The starting design is an antibody Fv modelled against the endoribonuclease YoeB from an unclassified Synechococcus.

Target sequence: MWRLLFTKDAEKDMANLFSVAPSTRKKVLELLQTIQEDPRRPPYKALKGDLKGALSRRVNHKHRLVYEILPEEKLVKMIPALTHYGD

Starting design: VH: QVQLVQSGAEVKKPGASVKVSCKASGYSSKSDTLNWMRQAPGQGLEWMGWIYILIGLPTYADKFQGRVTFTLDTSISTAYMELSRLRSDDTAVYYCARMRPLDTKDYKEYFIWGQGTLVTVSS VL: DVVMTQSPLSLPVTLGQPASISCRSSQSLLYAKGKSLLHWYLQKPGQSPQLLIYLASNRASGVPDRFSGSGSGTDFTLKISRVEAEDVGVYYCMQTAQPPFTFGQGTKLEIK

A model of the two together, with the target as the first chain:
Amino acid sequence: MWRLLFTKDAEKDMANLFSVAPSTRKKVLELLQTIQEDPRRPPYKALKGDLKGALSRRVNHKHRLVYEILPEEKLVKMIPALTHYGD
Amino acid sequence: QVQLVQSGAEVKKPGASVKVSCKASGYSSKSDTLNWMRQAPGQGLEWMGWIYILIGLPTYADKFQGRVTFTLDTSISTAYMELSRLRSDDTAVYYCARMRPLDTKDYKEYFIWGQGTLVTVSS
Amino acid sequence: DVVMTQSPLSLPVTLGQPASISCRSSQSLLYAKGKSLLHWYLQKPGQSPQLLIYLASNRASGVPDRFSGSGSGTDFTLKISRVEAEDVGVYYCMQTAQPPFTFGQGTKLEIK
């Protein structure tokens, strides 16, 4: 099982996501559960460019969870992602 | 600094359920986890699981999976642990403990412990 | 699961003498930058556990300097340079490197 790490910026983004709608909150919790069990379990999107090495999962049509896997520590670092829309 | 105050001692019969509360006051970081441990009389400490305060996502140790539920009521800064289908070997002091998040900088481990709640299960 | 093994389990000590407690983990507890996620707690009679040492070697605030921790990776030691009456209780090592968080069996320190 992988441990979740929330930076202060990610903490703010998570609070914002939880205030969007009950269905958004439910989906976020389902995705975080999947990430804890296996952060590489498909489906996900491997990011490129400035976020190379990070993974992303769709929450809804507007929001995605972005995270980085730290395998040596067995941690998943949650990254601020509210500024990324669509693909 | 956060202070944790737990509900009072309980006496239960086998087969019943118990719900222990853990109320936080003072400094509160939403990034913390709230952990639950127990200690049977004369025995060592056993981790039961945790809940992420920020998101309300619980994780249960395998031994307790299916019998324990962690919940939060953020409006009154209170966490709950409910253990069902009690047996006499569930007699223990139950502790809540708050732990600061792990990060990649100078991590400082903070288990801030509640005072404990004795749960006695007897026929 | 990471198994934590303490030795000894019972430790009678004469006042003013040194004491030493060993803790071994079944897996490395190393975290980034060479830190070990291993902590020492003292549970005095009738009390909740209280933190003595964090990250293997750092004394918690208010802990006397007669307490010291050492070790890295899998092998750790808690030392008390000169045991005092208030040191009576059960000492636990604990790992937070990965869930489930696990404790050693405890070492009961008693004054002889």

All structures and binding outcomes described here are computed predictions, not experimental measurements. Residues are numbered sequentially along each chain, not by an antibody convention.

Heavy-chain CDR-H2 covers a largely hydrophobic surface. Its Tyr52 hydrogen-bonds to the backbone of target Leu4, while its Leu54, Ile55 and Leu57 together contact target Phe6, Glu11, Met14, Phe18 and Leu32. Target Arg3 lies against heavy-chain Trp50 and Leu102 and light-chain Phe101, and hydrogen-bonds to the backbone of light-chain Thr96. Light-chain Tyr31 rests on target Glu73 and Leu75. Each trial alters the best design so far, called the parent.

## Trial 1: heavy-chain Y52H

For heavy-chain Y52H, predicted binding to the target is much lower. In the parent, the tyrosine lies against target Leu4 and Phe6 and hydrogen-bonds to the Leu4 backbone. The variant cannot be placed reliably, but histidine is probably too short and polar to fill both roles.

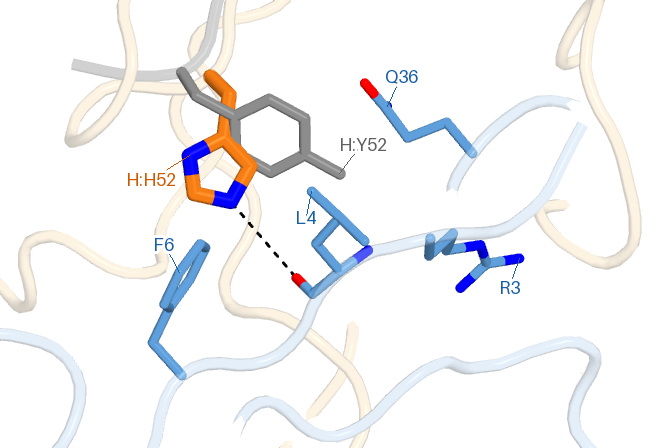
Heavy-chain Y52H, with the old side chain in gray, the new one in orange, and target Arg3, Leu4, Phe6 and Gln36 in blue. Throughout, dashed lines are the polar contacts of just the one model drawn; the text goes by what most predictions agree on, which may be fewer bonds.

## Trial 2: heavy-chain Y52N + I55T

In terms of predicted binding, heavy-chain Y52N + I55T is a large step backward from the parent. Small polar residues replace both the tyrosine on target Leu4 and the isoleucine on target Phe6 and Phe18, and no dependable binding mode emerges. Lost hydrophobic coverage is a plausible cause, although the two effects cannot be separated.

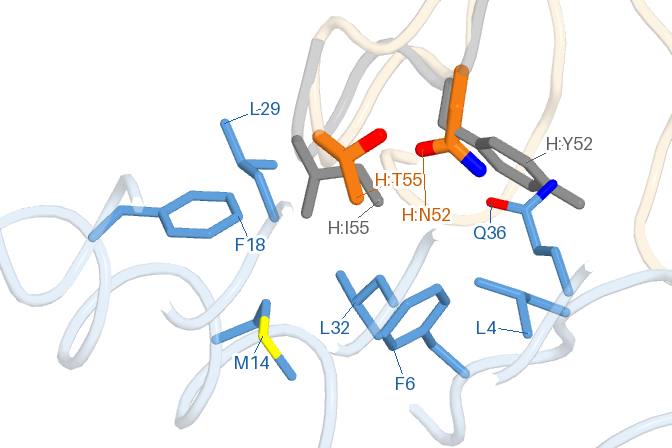
Heavy-chain Y52N + I55T near target Leu4, Phe6, Met14, Phe18 and Leu32.

## Trial 3: heavy-chain R100G

The heavy-chain R100G variant is expected to keep roughly the affinity of the parent. The arginine has no persistent target contact, and glycine only grazes target Arg3. This side chain therefore seems to contribute little, despite lying in CDR-H3. The parent is retained.

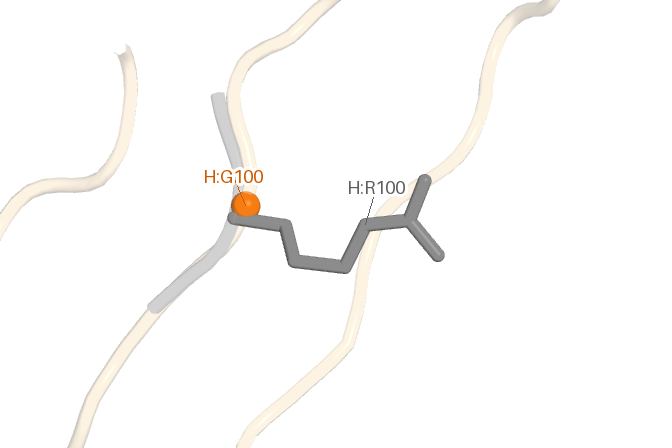
Heavy-chain R100G, with no target residue close enough to be drawn.

## Trial 4: heavy-chain W50E + L54Y

Taken as a pair, heavy-chain W50E + L54Y appears to disfavor binding in the model. The glutamate forms a salt bridge with target Arg3 in place of the tryptophan's packing. The tyrosine keeps the leucine's contact with target Glu11 but not those with Phe6 and Met14. Light-chain Thr96 also loses its hydrogen bond to target Arg3, and heavy-chain Leu102 leaves target Leu75. The new charge pair apparently does not repay these losses.

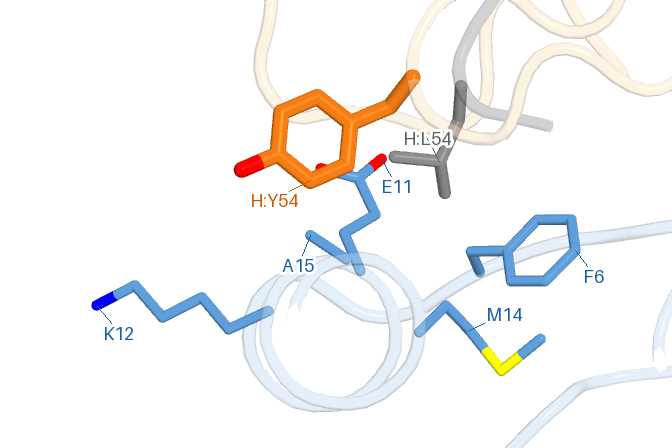
Heavy-chain L54Y near target Phe6, Glu11, Lys12, Met14 and Ala15.

## Trial 5: heavy-chain I55Y + T59L

The affinity of the heavy-chain I55Y + T59L variant is estimated to be far lower than that of the parent. Its position on the target is uncertain. Tyrosine may be too bulky for the isoleucine's place beside target Phe6 and Phe18, and leucine cannot reproduce the threonine's hydrogen bond to target Gln36. Either change could be responsible.

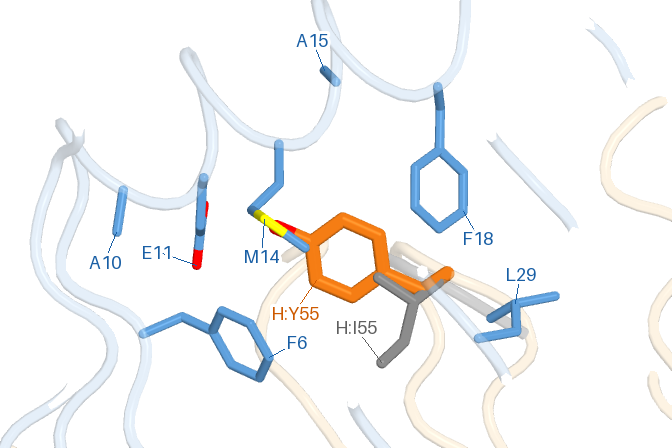
Heavy-chain I55Y near target Phe6, Met14, Phe18 and Leu29.

## Trial 6: heavy-chain Y52D

With heavy-chain Y52D, computed binding deteriorates sharply versus the parent. No well-defined complex is obtained. Aspartate removes the ring that covers target Leu4 and Phe6 and would bring a charge to a nonpolar surface. Together with the histidine result, this suggests that the site depends on tyrosine's reach and aromatic face.

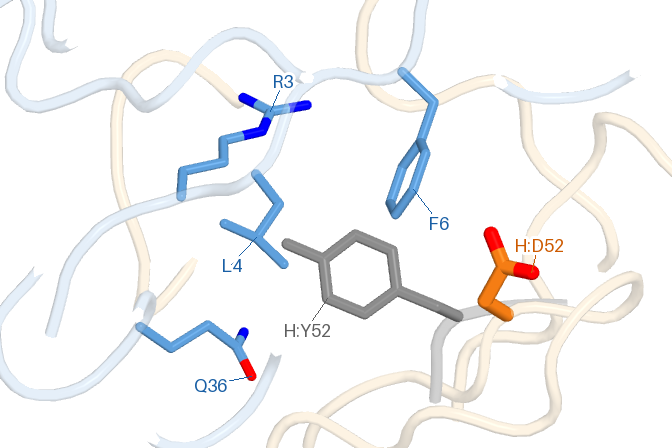
Heavy-chain Y52D near target Arg3, Leu4, Phe6 and Gln36.

## Trial 7: light-chain A97L

For light-chain A97L, predicted binding is higher, and the variant becomes the parent. Direct contacts at this CDR-L3 position explain little: alanine only brushes target Glu73, and leucine only brushes target Arg3.

Elsewhere, heavy-chain Pro101 now meets target Leu5, and heavy-chain Tyr107 gains packing and a hydrogen bond with target Glu73. In exchange, heavy-chain Tyr52 leaves target Phe6, heavy-chain Thr59 loses its bond to target Gln36, and light-chain Tyr31 leaves target Leu75. The benefit may be indirect, arising from how CDR-H3 sits.

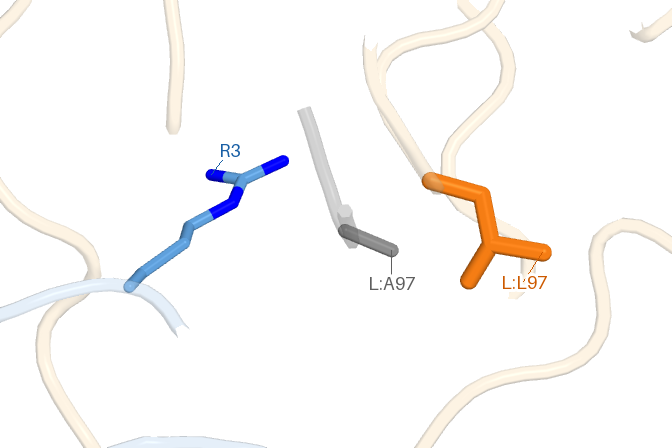
Light-chain A97L near target Arg3.

## Trial 8: light-chain P99F

In terms of modelled binding, light-chain P99F is a large step backward from the parent. Phenylalanine keeps the proline's contact with target Met1 and also reaches Arg3. However, target Glu73 loses its packing with heavy-chain Tyr107 and the hydrogen bond that its backbone makes with light-chain Tyr31 in the parent. Proline restricts the backbone and may hold CDR-L3 in a shape that supports neighboring loops.

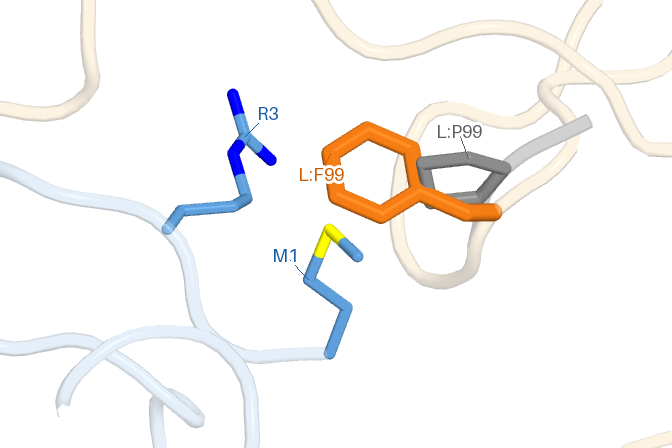
Light-chain P99F near target Met1 and Arg3.

## Trial 9: heavy-chain S31N + T33E

The heavy-chain S31N + T33E variant is predicted to lose affinity. In CDR-H1, asparagine keeps the serine's hydrogen bond to target Glu11, adds one to the Phe6 backbone, and lies against Leu5 and Phe6. Glutamate replaces a threonine with no lasting contact and forms a salt bridge with target Arg3. Against this, heavy-chain Arg100 now brings a like charge near that arginine, and heavy-chain Pro101 and Tyr107 lose their hold on target Leu5 and Glu73. These costs may outweigh the added bonds.

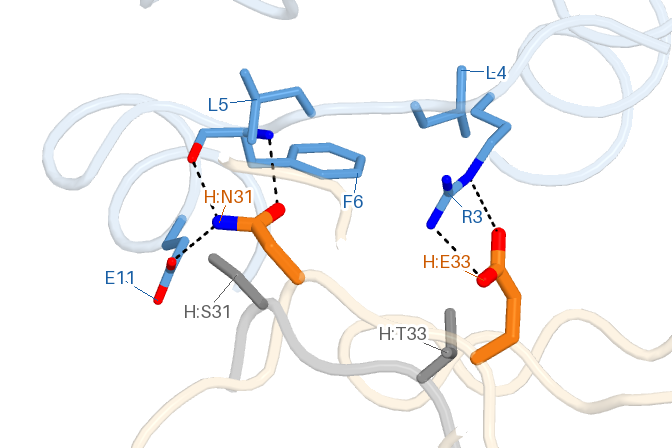
Heavy-chain S31N + T33E near target Arg3, Leu5, Phe6 and Glu11.

## Trial 10: heavy-chain D103S + light-chain P99V

Taken together, heavy-chain D103S + light-chain P99V appears to disfavor predicted binding. Neither aspartate nor serine engages the target consistently in this background, while valine gives up the proline's contact with target Met1. Target Glu73 also loses its hydrogen bonds with heavy-chain Tyr107 and light-chain Tyr31. The resemblance to trial 8 points toward the proline without isolating it.

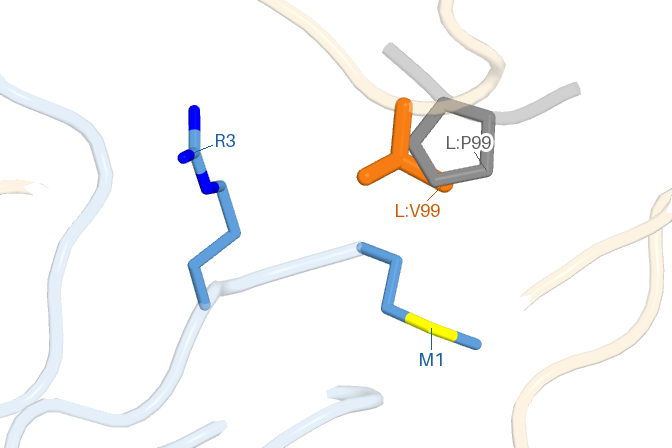
Light-chain P99V near target Met1 and Arg3.

## Trial 11: light-chain L97F + F101R

The affinity of the light-chain L97F + F101R variant is estimated to be far below that of the parent. The model settles on no reliable arrangement. Arginine in place of the ring that flanks target Arg3 could cause charge repulsion, and phenylalanine may disturb whatever indirect support the leucine provides. Their separate contributions are unknown.

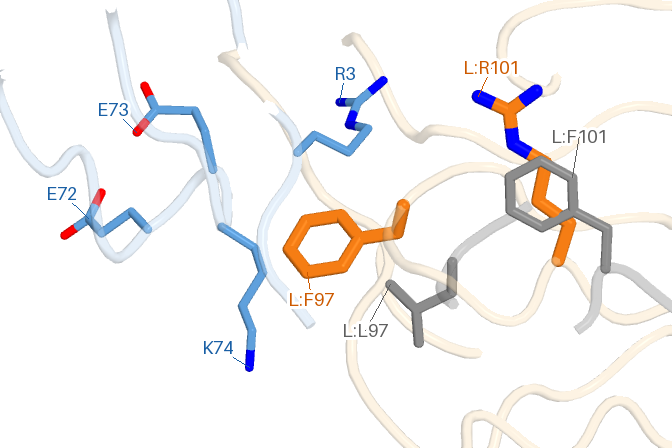
Light-chain L97F + F101R near target Arg3, Glu72, Glu73 and Lys74.

## Trial 12: heavy-chain T33E

With heavy-chain T33E alone, computed binding deteriorates greatly versus the parent. The salt bridge to target Arg3 forms again, and heavy-chain Leu57 gains contact with target Gln33. However, heavy-chain Pro101 shifts from target Leu5 to Arg3, heavy-chain Leu102 leaves that arginine, and heavy-chain Tyr107 loses its bond to target Glu73. The added charge seems to unsettle CDR-H3. The milder loss in trial 9 suggests that S31N partly compensates there.

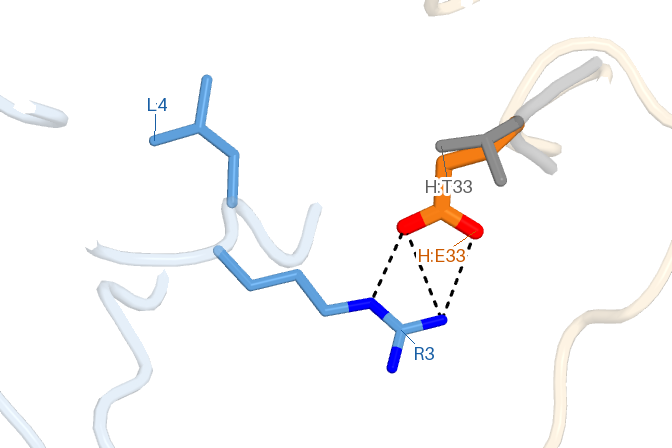
Heavy-chain T33E near target Arg3 and Leu4.

## Trial 13: heavy-chain S31N + I55V

For heavy-chain S31N + I55V, predicted binding is higher, and both changes join light-chain A97L in the parent. Asparagine trades the serine's hydrogen bond to target Glu11 for one to the backbone of Phe6, which it also rests against. Valine, although smaller, keeps the isoleucine's current contacts with target Phe6, Phe18 and Leu32 and adds Met14, perhaps by letting the loop sit closer. Either change, or both, could account for the gain.

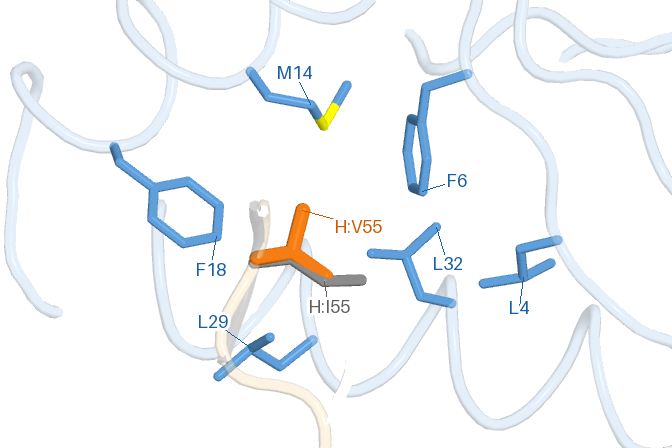
Heavy-chain I55V near target Phe6, Met14, Phe18 and Leu32.

## Trial 14: heavy-chain T33E + light-chain Y31W

In terms of predicted binding, heavy-chain T33E + light-chain Y31W is a step backward from the parent. Tryptophan preserves the tyrosine's contacts with target Glu73. The new glutamate pairs with target Arg3, but the parent's salt bridge between that arginine and heavy-chain Glu109 disappears. One acidic partner is thus exchanged for another, possibly with an added cost for removing the new charge from water.

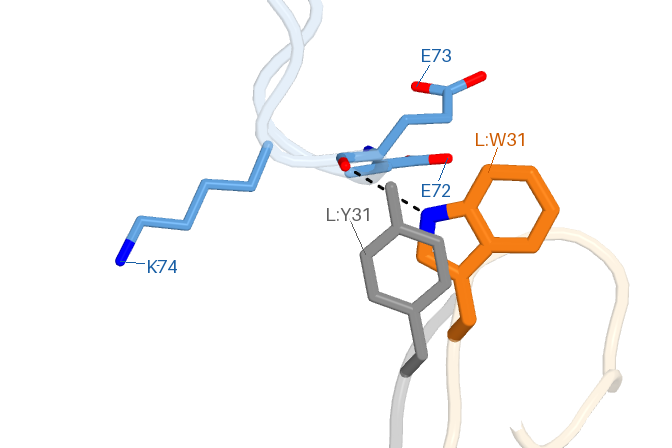
Light-chain Y31W near target Glu72, Glu73 and Lys74.

## Trial 15: heavy-chain L54H

The heavy-chain L54H variant is expected to lose a great deal of affinity. Histidine retains the leucine's contacts with target Phe6, Glu11 and Met14 and adds a hydrogen bond to the Glu11 backbone, while heavy-chain Glu109 loses its salt bridge to target Arg3. The contacts do not readily explain so large a drop. A polar ring may suit this hydrophobic patch less well than leucine does.

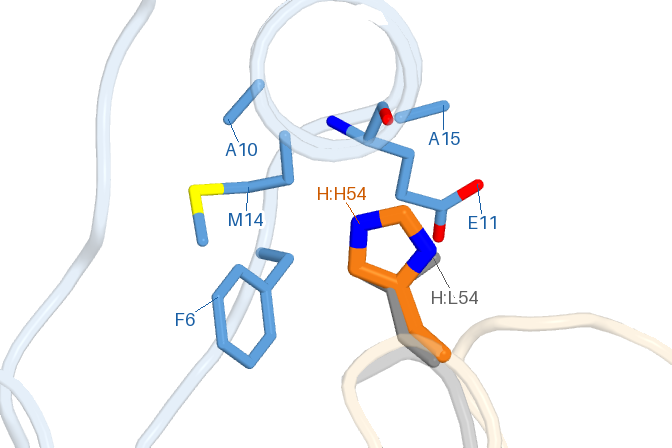
Heavy-chain L54H near target Phe6, Ala10, Glu11, Met14 and Ala15.

## Trial 16: light-chain Y31W

Taken on its own, light-chain Y31W appears binding-neutral in the model and is not carried forward. Either aromatic residue lies against target Glu73 and hydrogen-bonds to its backbone. This implicates heavy-chain T33E in the loss in trial 14. The salt bridge from heavy-chain Glu109 to target Arg3 disappears here too, so its absence alone is unlikely to explain trials 14 and 15.

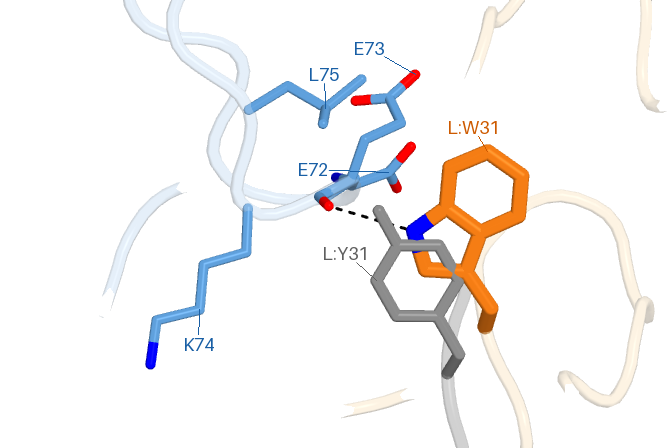
Light-chain Y31W near target Glu72, Glu73, Lys74 and Leu75.

## Trial 17: heavy-chain T104R

The affinity of the heavy-chain T104R variant is estimated to be close to that of the parent, which is retained. Threonine scarcely reaches target Leu70 and Leu75, whereas arginine lies along both, contacts Leu5 and forms a salt bridge with Glu73. It also approaches the positive charge of target Lys77, and heavy-chain Leu102 loses contact with target Arg3. Gains and costs may cancel.

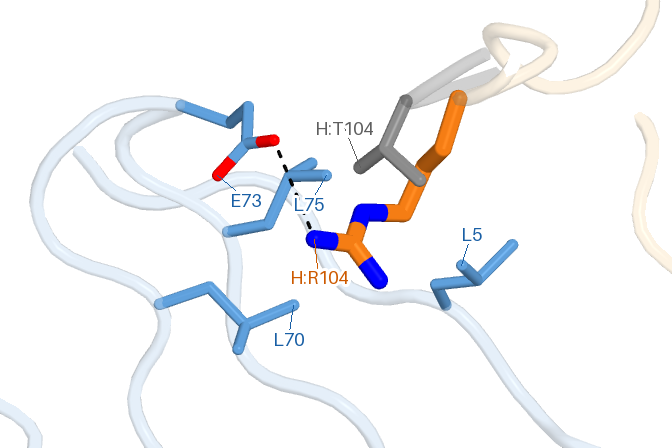
Heavy-chain T104R near target Leu5, Leu70, Glu73 and Leu75.

## Trial 18: light-chain F101E

With light-chain F101E, computed binding deteriorates versus the parent. A salt bridge replaces aromatic packing against target Arg3, and that arginine loses its pairing with heavy-chain Glu109. Heavy-chain Pro101 also leaves target Leu5, and light-chain Tyr31 loses its bond to the backbone of target Glu73. The ring seems to support the surrounding interface better than a charge does.

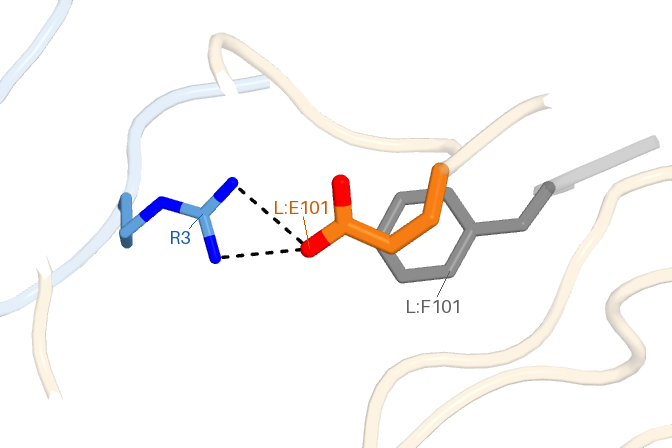
Light-chain F101E near target Arg3.

## The final design and what the target favors

The best design overall is that of trial 13, carrying light-chain A97L and heavy-chain S31N + I55V. It is predicted to bind far better than the starting design, and its interface is modelled with confidence.

Final design: VH: QVQLVQSGAEVKKPGASVKVSCKASGYSSKNDTLNWMRQAPGQGLEWMGWIYILVGLPTYADKFQGRVTFTLDTSISTAYMELSRLRSDDTAVYYCARMRPLDTKDYKEYFIWGQGTLVTVSS VL: DVVMTQSPLSLPVTLGQPASISCRSSQSLLYAKGKSLLHWYLQKPGQSPQLLIYLASNRASGVPDRFSGSGSGTDFTLKISRVEAEDVGVYYCMQTLQPPFTFGQGTKLEIK

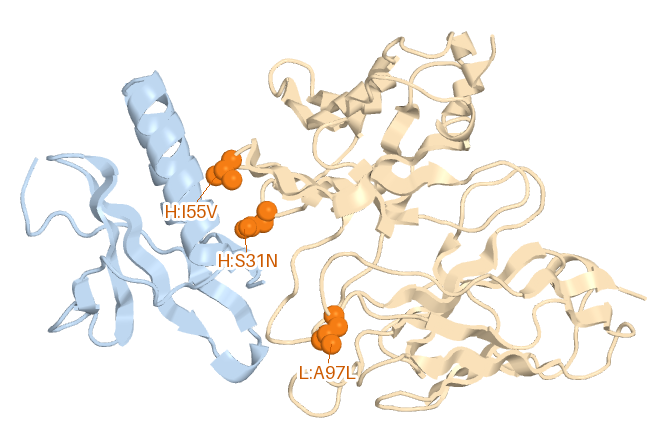
The whole final complex, with the target in pale blue, the binder in pale orange, and side chains that differ from the start as orange spheres.

The predictions favor hydrogen bonds to the backbone of the target's N-terminal strand, from heavy-chain Tyr52 to target Leu4 and from heavy-chain Asn31 to target Phe6. Over the adjoining patch of target Phe6, Met14, Phe18, Leu29 and Leu32, they favor aliphatic side chains, as in heavy-chain Leu54, Val55 and Leu57.

Target Arg3 is best accommodated by aromatic and nonpolar neighbors, namely heavy-chain Trp50 and Leu102 and light-chain Phe101, with heavy-chain Glu109 already supplying a countercharge. Target Glu73 suits aromatic hydrogen-bond donors: heavy-chain Tyr107, and tyrosine or tryptophan at light-chain position 31. In light-chain CDR-L3, Leu97 and Pro99 are preferred, probably for their influence on loop placement.

The predictions argue against replacing heavy-chain Tyr52 with shorter polar residues, placing polar rings on the hydrophobic patch, substituting light-chain Pro99, and adding charges around target Arg3. Every variant with a new glutamate beside that arginine forms a salt bridge yet is predicted to bind less well, so preserving the packing there is favored over adding a charge pair.